# Redesigning a nanobody against a universal stress protein

The target was a universal stress protein from Halorubrum sp. SD690R.

Target sequence: MSLVVPFDDSALAKAALVRARQFDRVLNEGVRVVSVIPTQNIRYARERGWLGENEPFDGSQIVQSLRASALKLAPDAQFEYFVTRRSASSGTIAKQIRRFARDNDATIVFIGSKNAGRFAHALTVGSSVASGKKYDTMIITQPHLPEIRTLEQLDPSEEISGDQ

Starting nanobody, numbered sequentially along the chain: QVQLVESGGGLVRPGGSLRLSCAASGSISEIIQRGWYRQAPGKQRELVARIADDIPGQYADSVKGRFTISRDNAKNAVYLQMNSLKPEDTAVYYCNAQTEDEDGDRYWGQGTQVTVSS

All structures and binding outcomes here were computed, and none was measured.

## Step 1: R50Y and R106N

In the binder's CDR2, R50 formed a salt bridge with target E80 and hydrogen-bonded to the backbone of target Y81. In CDR3, R106 lay against target F82 and R99, bonded to the Q96 backbone and paired with target D103.

With both changes present, the binder's predicted hold loosened, so the starting design remained the current lead. The variant could not be placed confidently, and either change might have been responsible.

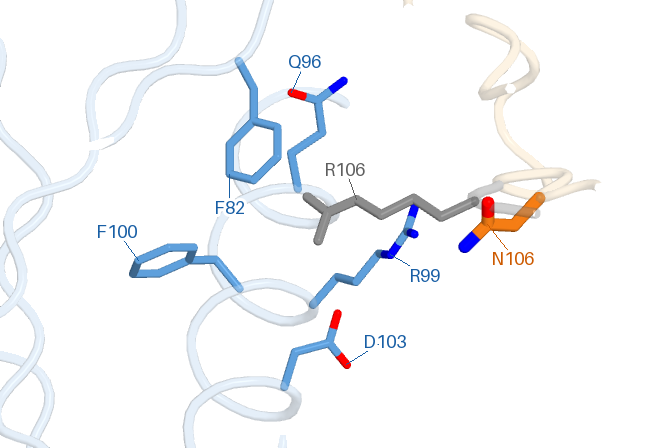
R106N beside target F82, Q96, R99, F100 and D103, with the old side chain gray, the new orange and target residues blue. The close-ups each come from a single predicted structure, whose polar contacts are dashed; the text follows the consensus of the predictions, so the two can differ.

## Step 2: D53R and P56R

In CDR2, D53 had no stable partner, while P56 rested against target S60.

The model estimated that these changes boosted binding, and both were carried forward. R53 only grazed target T39, and the R56 backbone hydrogen-bonded to S60. Binder I55 also reached S60, although I32 lost target R85 and Q33 lost target F82. Replacing proline frees a backbone NH, which may have helped, but neither change was tested alone.

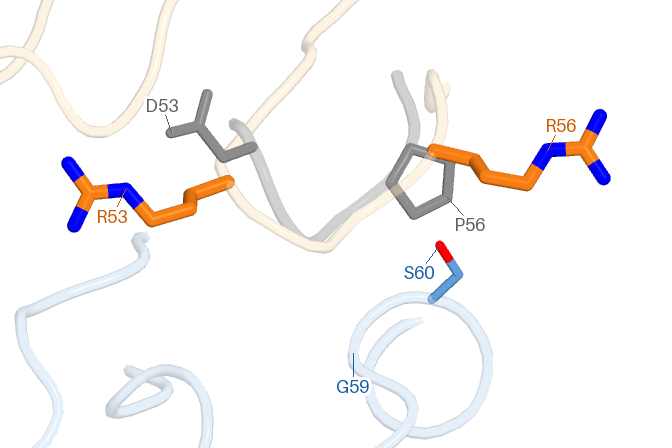
P56R and D53R with target G59 and S60.

## Step 3: I55E and G104D

I55 in CDR2 nestled among target G59, S60, V63 and Y81. The backbone of G104 in CDR3 hydrogen-bonded to target R99.

The binder bearing both changes fell far below the current lead in predicted binding and was dropped. No reliable pose emerged. Burying a charge in a largely nonpolar patch, or losing glycine's flexibility, could have been costly.

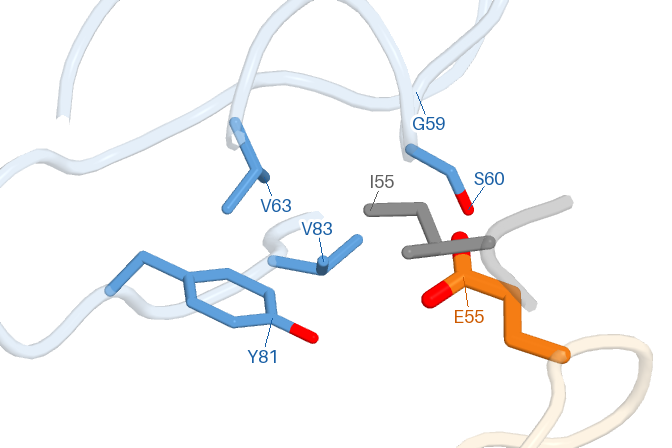
I55E with target G59, S60, V63, Y81 and V83.

## Step 4: R50W and I55S

Binder R50 lay against target E80 and Y81, bonding to both, while I55 covered the patch around target V63.

In a word, the prediction was worse, and by a wide margin, so neither change was kept. The binding geometry was uncertain. Serine may have left the patch uncovered, or tryptophan may have been too bulky.

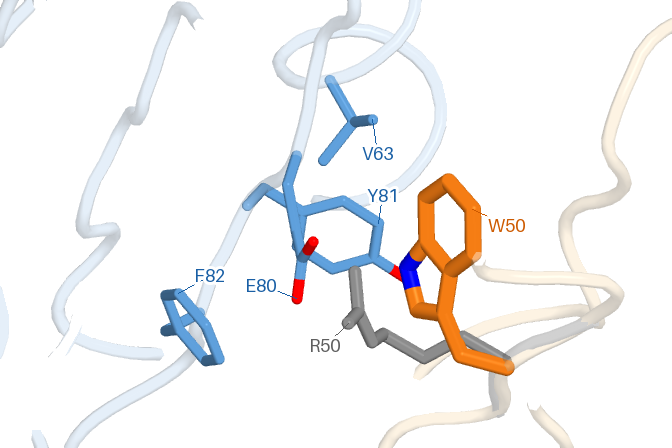
R50W, overlaid on the earlier design's pose, with target V63, E80, Y81 and F82.

## Step 5: Q33M and E100D

Q33 in CDR1 hydrogen-bonded to the backbone of target V83, and E100 in CDR3 brushed target R85.

With these changes introduced, binding was expected to stay about the same, and the current lead stood. M33 packed against target Y81, F82 and V83, and D100 against R85. Binder R50 lost its packing with target E80, as did D54 with target Q40. Gains and losses plausibly cancelled.

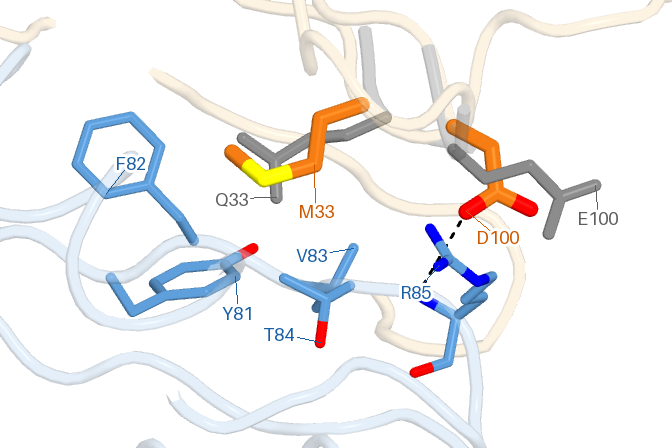
Q33M and E100D with target Y81, F82, V83, T84 and R85.

## Step 6: D54G

D54 in CDR2 hydrogen-bonded to target T39 and Q40 and leaned on the latter.

With glycine there, the modelled hold was essentially unchanged, and the change was not adopted. G54 skimmed target G59 and S60. Binder Q33 regained target F82 and framework Q44 bonded to the target M1 backbone, while R50 lost packing with target E80. The aspartate's hydrogen bonds appeared replaceable.

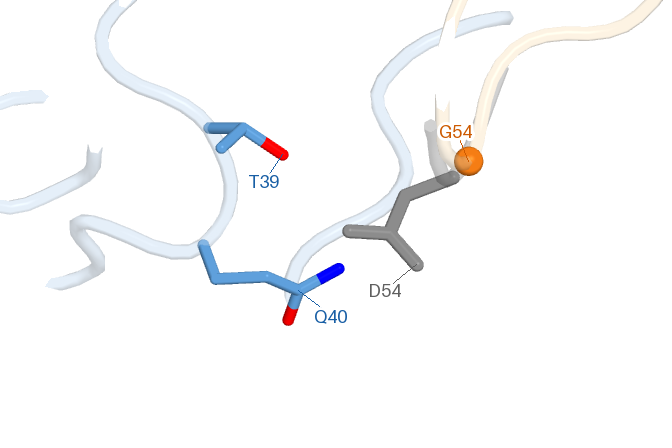
D54G with target T39 and Q40.

## Step 7: A52E and I55Q

A52 in CDR2 sat against target V83, and I55 against target G59, S60, V63 and Y81.

When these changes entered the current lead, predicted binding declined sharply, and they were discarded. There was no trustworthy pose to inspect. Both put polar groups where nonpolar side chains had packed, a likely penalty that could not be divided between them.

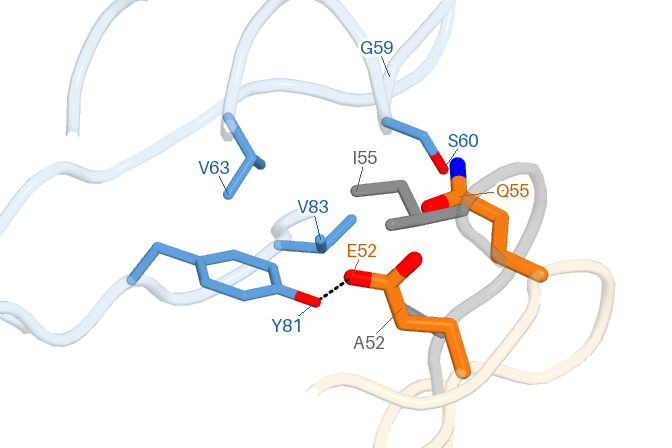
I55Q and A52E with target G59, S60, V63, Y81 and V83.

## Step 8: A52V

This change enlarged the binder's small alanine beside target V83 while keeping it nonpolar.

The binder bearing A52V underperformed the current lead in the prediction and was set aside. Its placement was uncertain, but the result suggested too little room for a branched side chain.

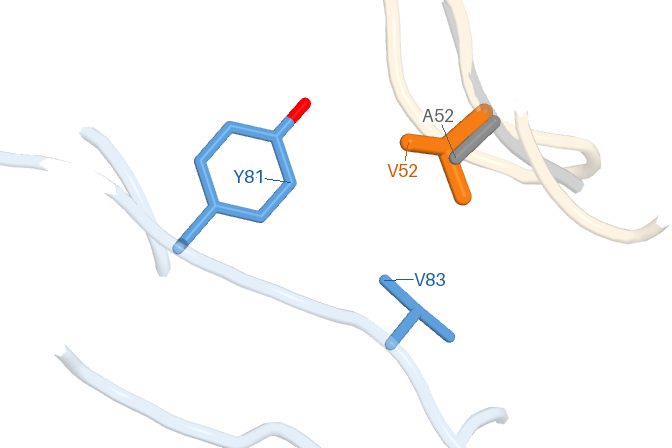
A52V with target Y81 and V83.

## Step 9: D103W

The binder's own D103, in CDR3, formed a salt bridge with target K95, and its backbone bonded to target R99.

The computed verdict, in a word, was worse, so aspartate stayed. W103 lay against K95 and bonded to it through the backbone, and binder R106 no longer sat near the like charge of R99. These gains apparently did not repay the lost salt bridge and R99 bond.

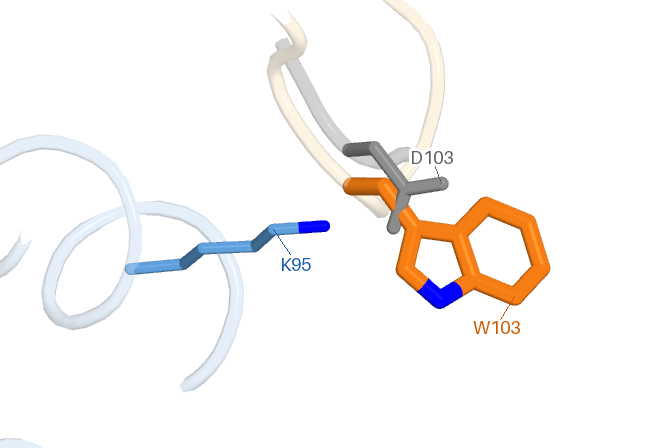
D103W with target K95.

## Step 10: I32T and D54L

I32 in CDR1 touched target T39, V83 and T84, while binder D54 bonded to target T39 and Q40.

With both changes introduced, binding was predicted to weaken greatly, and neither was retained. No dependable complex emerged. Threonine may have reduced nonpolar packing, or leucine may have suited its polar neighbours poorly. Given step 6, losing the D54 bonds alone seemed an insufficient explanation.

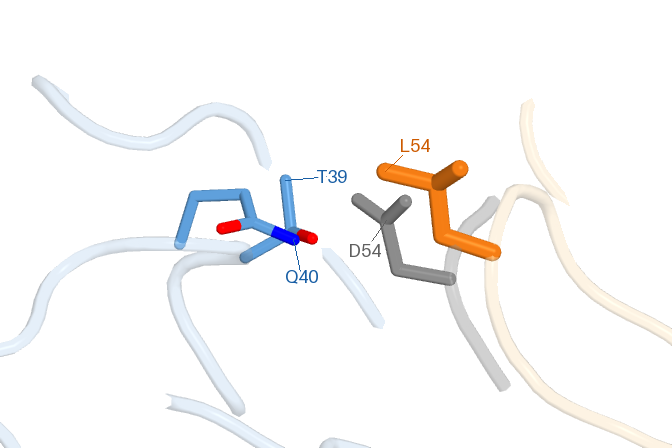
D54L with target T39 and Q40.

## Step 11: Q33M and D54S

Binder Q33 bonded to the target V83 backbone, and D54 to target T39 and Q40.

With this pair present, the predicted hold loosened, and the current lead stood. The pose was unresolved, so contacts offered no explanation. Q33M had been tolerated alongside E100D, as had glycine at 54, but that tolerance did not extend to this combination.

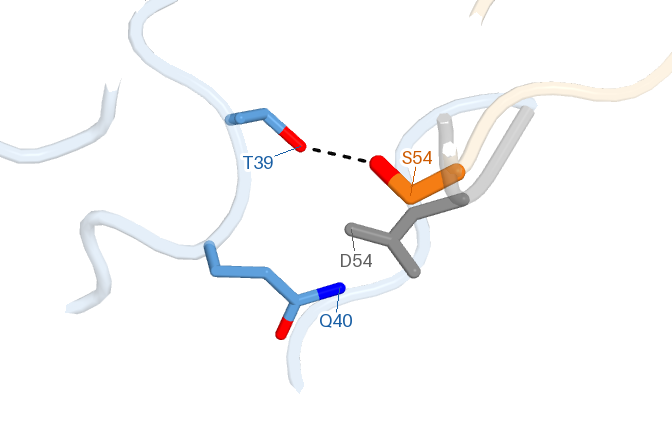
D54S with target T39 and Q40.

## Step 12: R50L

Binder R50 packed against target E80 and Y81, with a salt bridge to the first and a hydrogen bond to the backbone of the second.

The model estimated that R50L boosted binding, and it joined the current lead. L50 kept only the Y81 packing. Binder Q33 now bonded to the Y81 backbone and touched target F82, I55 traded target S60 for V83, and R106 no longer crowded the like charge of target R99. A compact nonpolar residue probably let its neighbours settle better, outweighing the salt bridge.

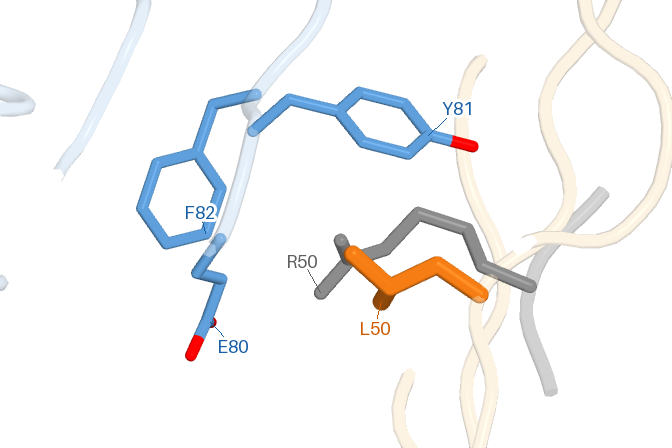
R50L with target E80, Y81 and F82.

## Step 13: Q33L and R106K

Binder Q33 bonded to the backbones of target Y81 and V83 and touched F82. Binder R106 lay against target F82 and R99 and paired with target D103.

When both changes were made, modelled binding fell steeply, and they were rejected. No pose could be trusted. Leucine's side chain cannot hydrogen-bond, and lysine keeps arginine's charge without its flat guanidinium group, so either loss might have mattered.

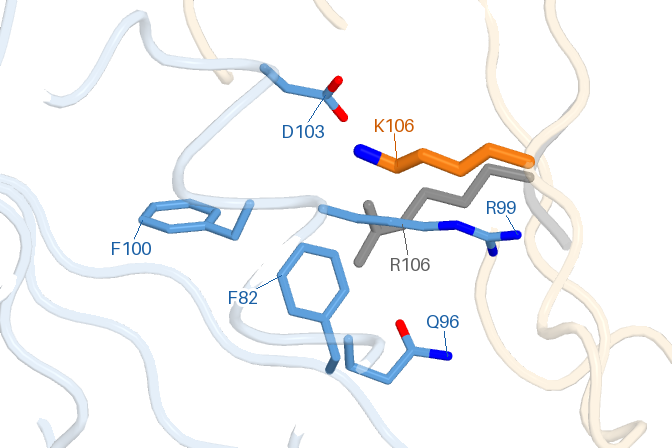
R106K, overlaid on the earlier design's pose, with target F82, Q96, R99, F100 and D103.

## Step 14: D54G and R106M

Binder D54 bonded to target T39 and Q40, while R106 engaged target F82, R99 and D103.

The binder bearing this pair was predicted to underperform the current lead badly and was dropped. Its pose was unclear. Because D54G alone had been neutral in an earlier lead, suspicion fell on R106M, which could not form the salt bridge.

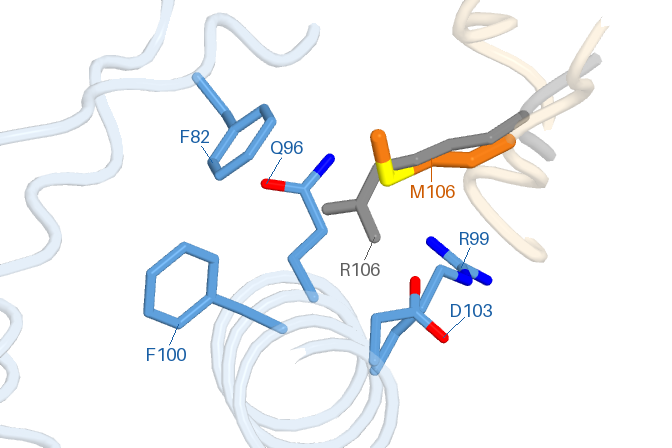
R106M with target F82, Q96, R99, F100 and D103.

## Step 15: I55F and Q58D

In CDR2, I55 contacted target G59, V63, Y81 and V83, and Q58 shared V63 and Y81.

In a word, the prediction was better, and both changes were kept. F55 retained those partners and added target I37, T39 and F57. Binder D58 touched Y81 and took over the salt bridge to target R67 from framework D61, while binder R56 paired with the target's own D58. Binder Q33 lost its Y81 bond, and Y37 its packing with target E80. Fuller nonpolar packing and better charge pairing may both have contributed.

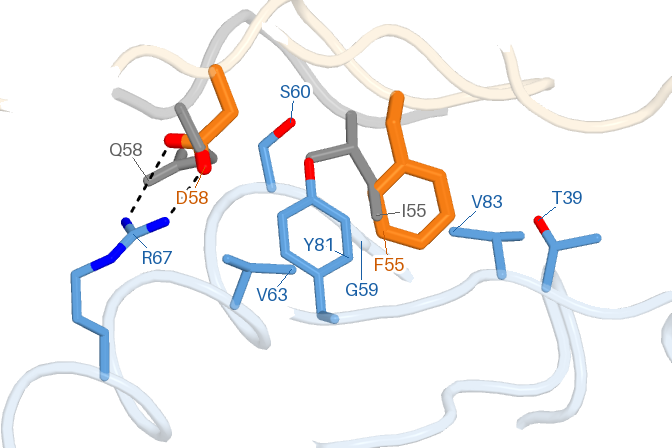
I55F and Q58D with target T39, G59, S60, V63, R67, Y81 and V83.

## Step 16: E100K

This change reversed the charge of binder E100, which made glancing contact with target R85.

With lysine introduced, binding was expected to weaken, so glutamate stayed. K100 still only grazed R85, and binder F55 lost target T39. Repulsion between lysine and arginine was a plausible cause, since charges interact without close packing.

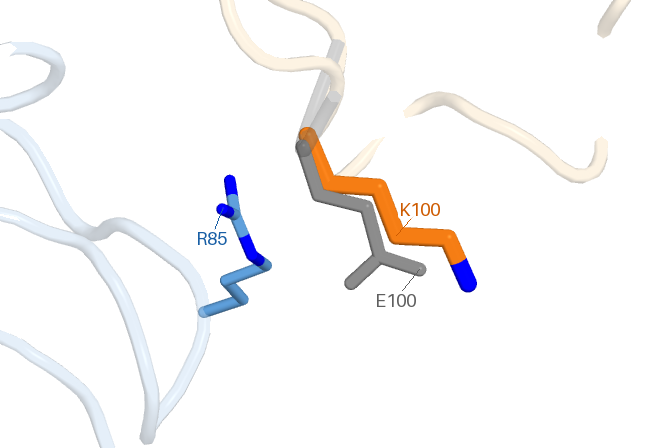
E100K with target R85.

## What the predictions favored

The best design came from step 15 and carried R50L, D53R, I55F, P56R and Q58D. Its predicted binding was far better than the starting design's, and its interface was modelled with confidence.

Final sequence: QVQLVESGGGLVRPGGSLRLSCAASGSISEIIQRGWYRQAPGKQRELVALIARDFRGDYADSVKGRFTISRDNAKNAVYLQMNSLKPEDTAVYYCNAQTEDEDGDRYWGQGTQVTVSS

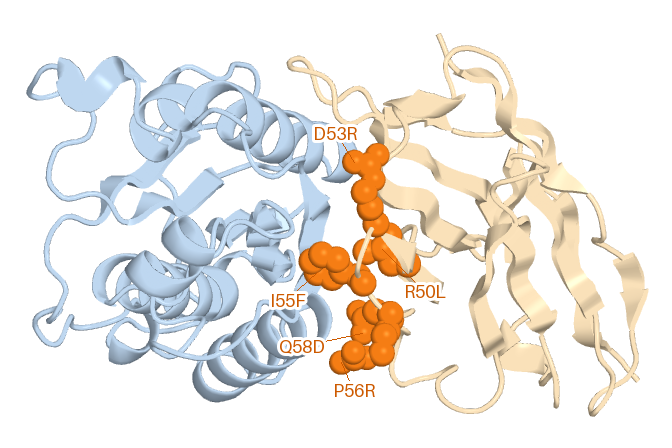
The final complex, with the target pale blue, the binder pale orange and side chains that differ from the start as orange spheres.

The predictions favored a nonpolar centre fitted to target V63, Y81 and V83. On the binder, that meant leucine at 50, a small alanine at 52 and a large hydrophobic residue at 55, with I32 alongside and Q33 bonding to the target backbone.

Around this centre they favored complementary charges: binder R56 with target D58, binder D58 with target R67, binder D103 and D105 with target K95 and R99, and binder R106 with target D103.

Taken singly, the changes to avoid were valine at 52, lysine at 100 and tryptophan at 103. Polar residues at 55, aromatics at 50 and replacements of R106 were also disfavored, although each was tested only alongside another change.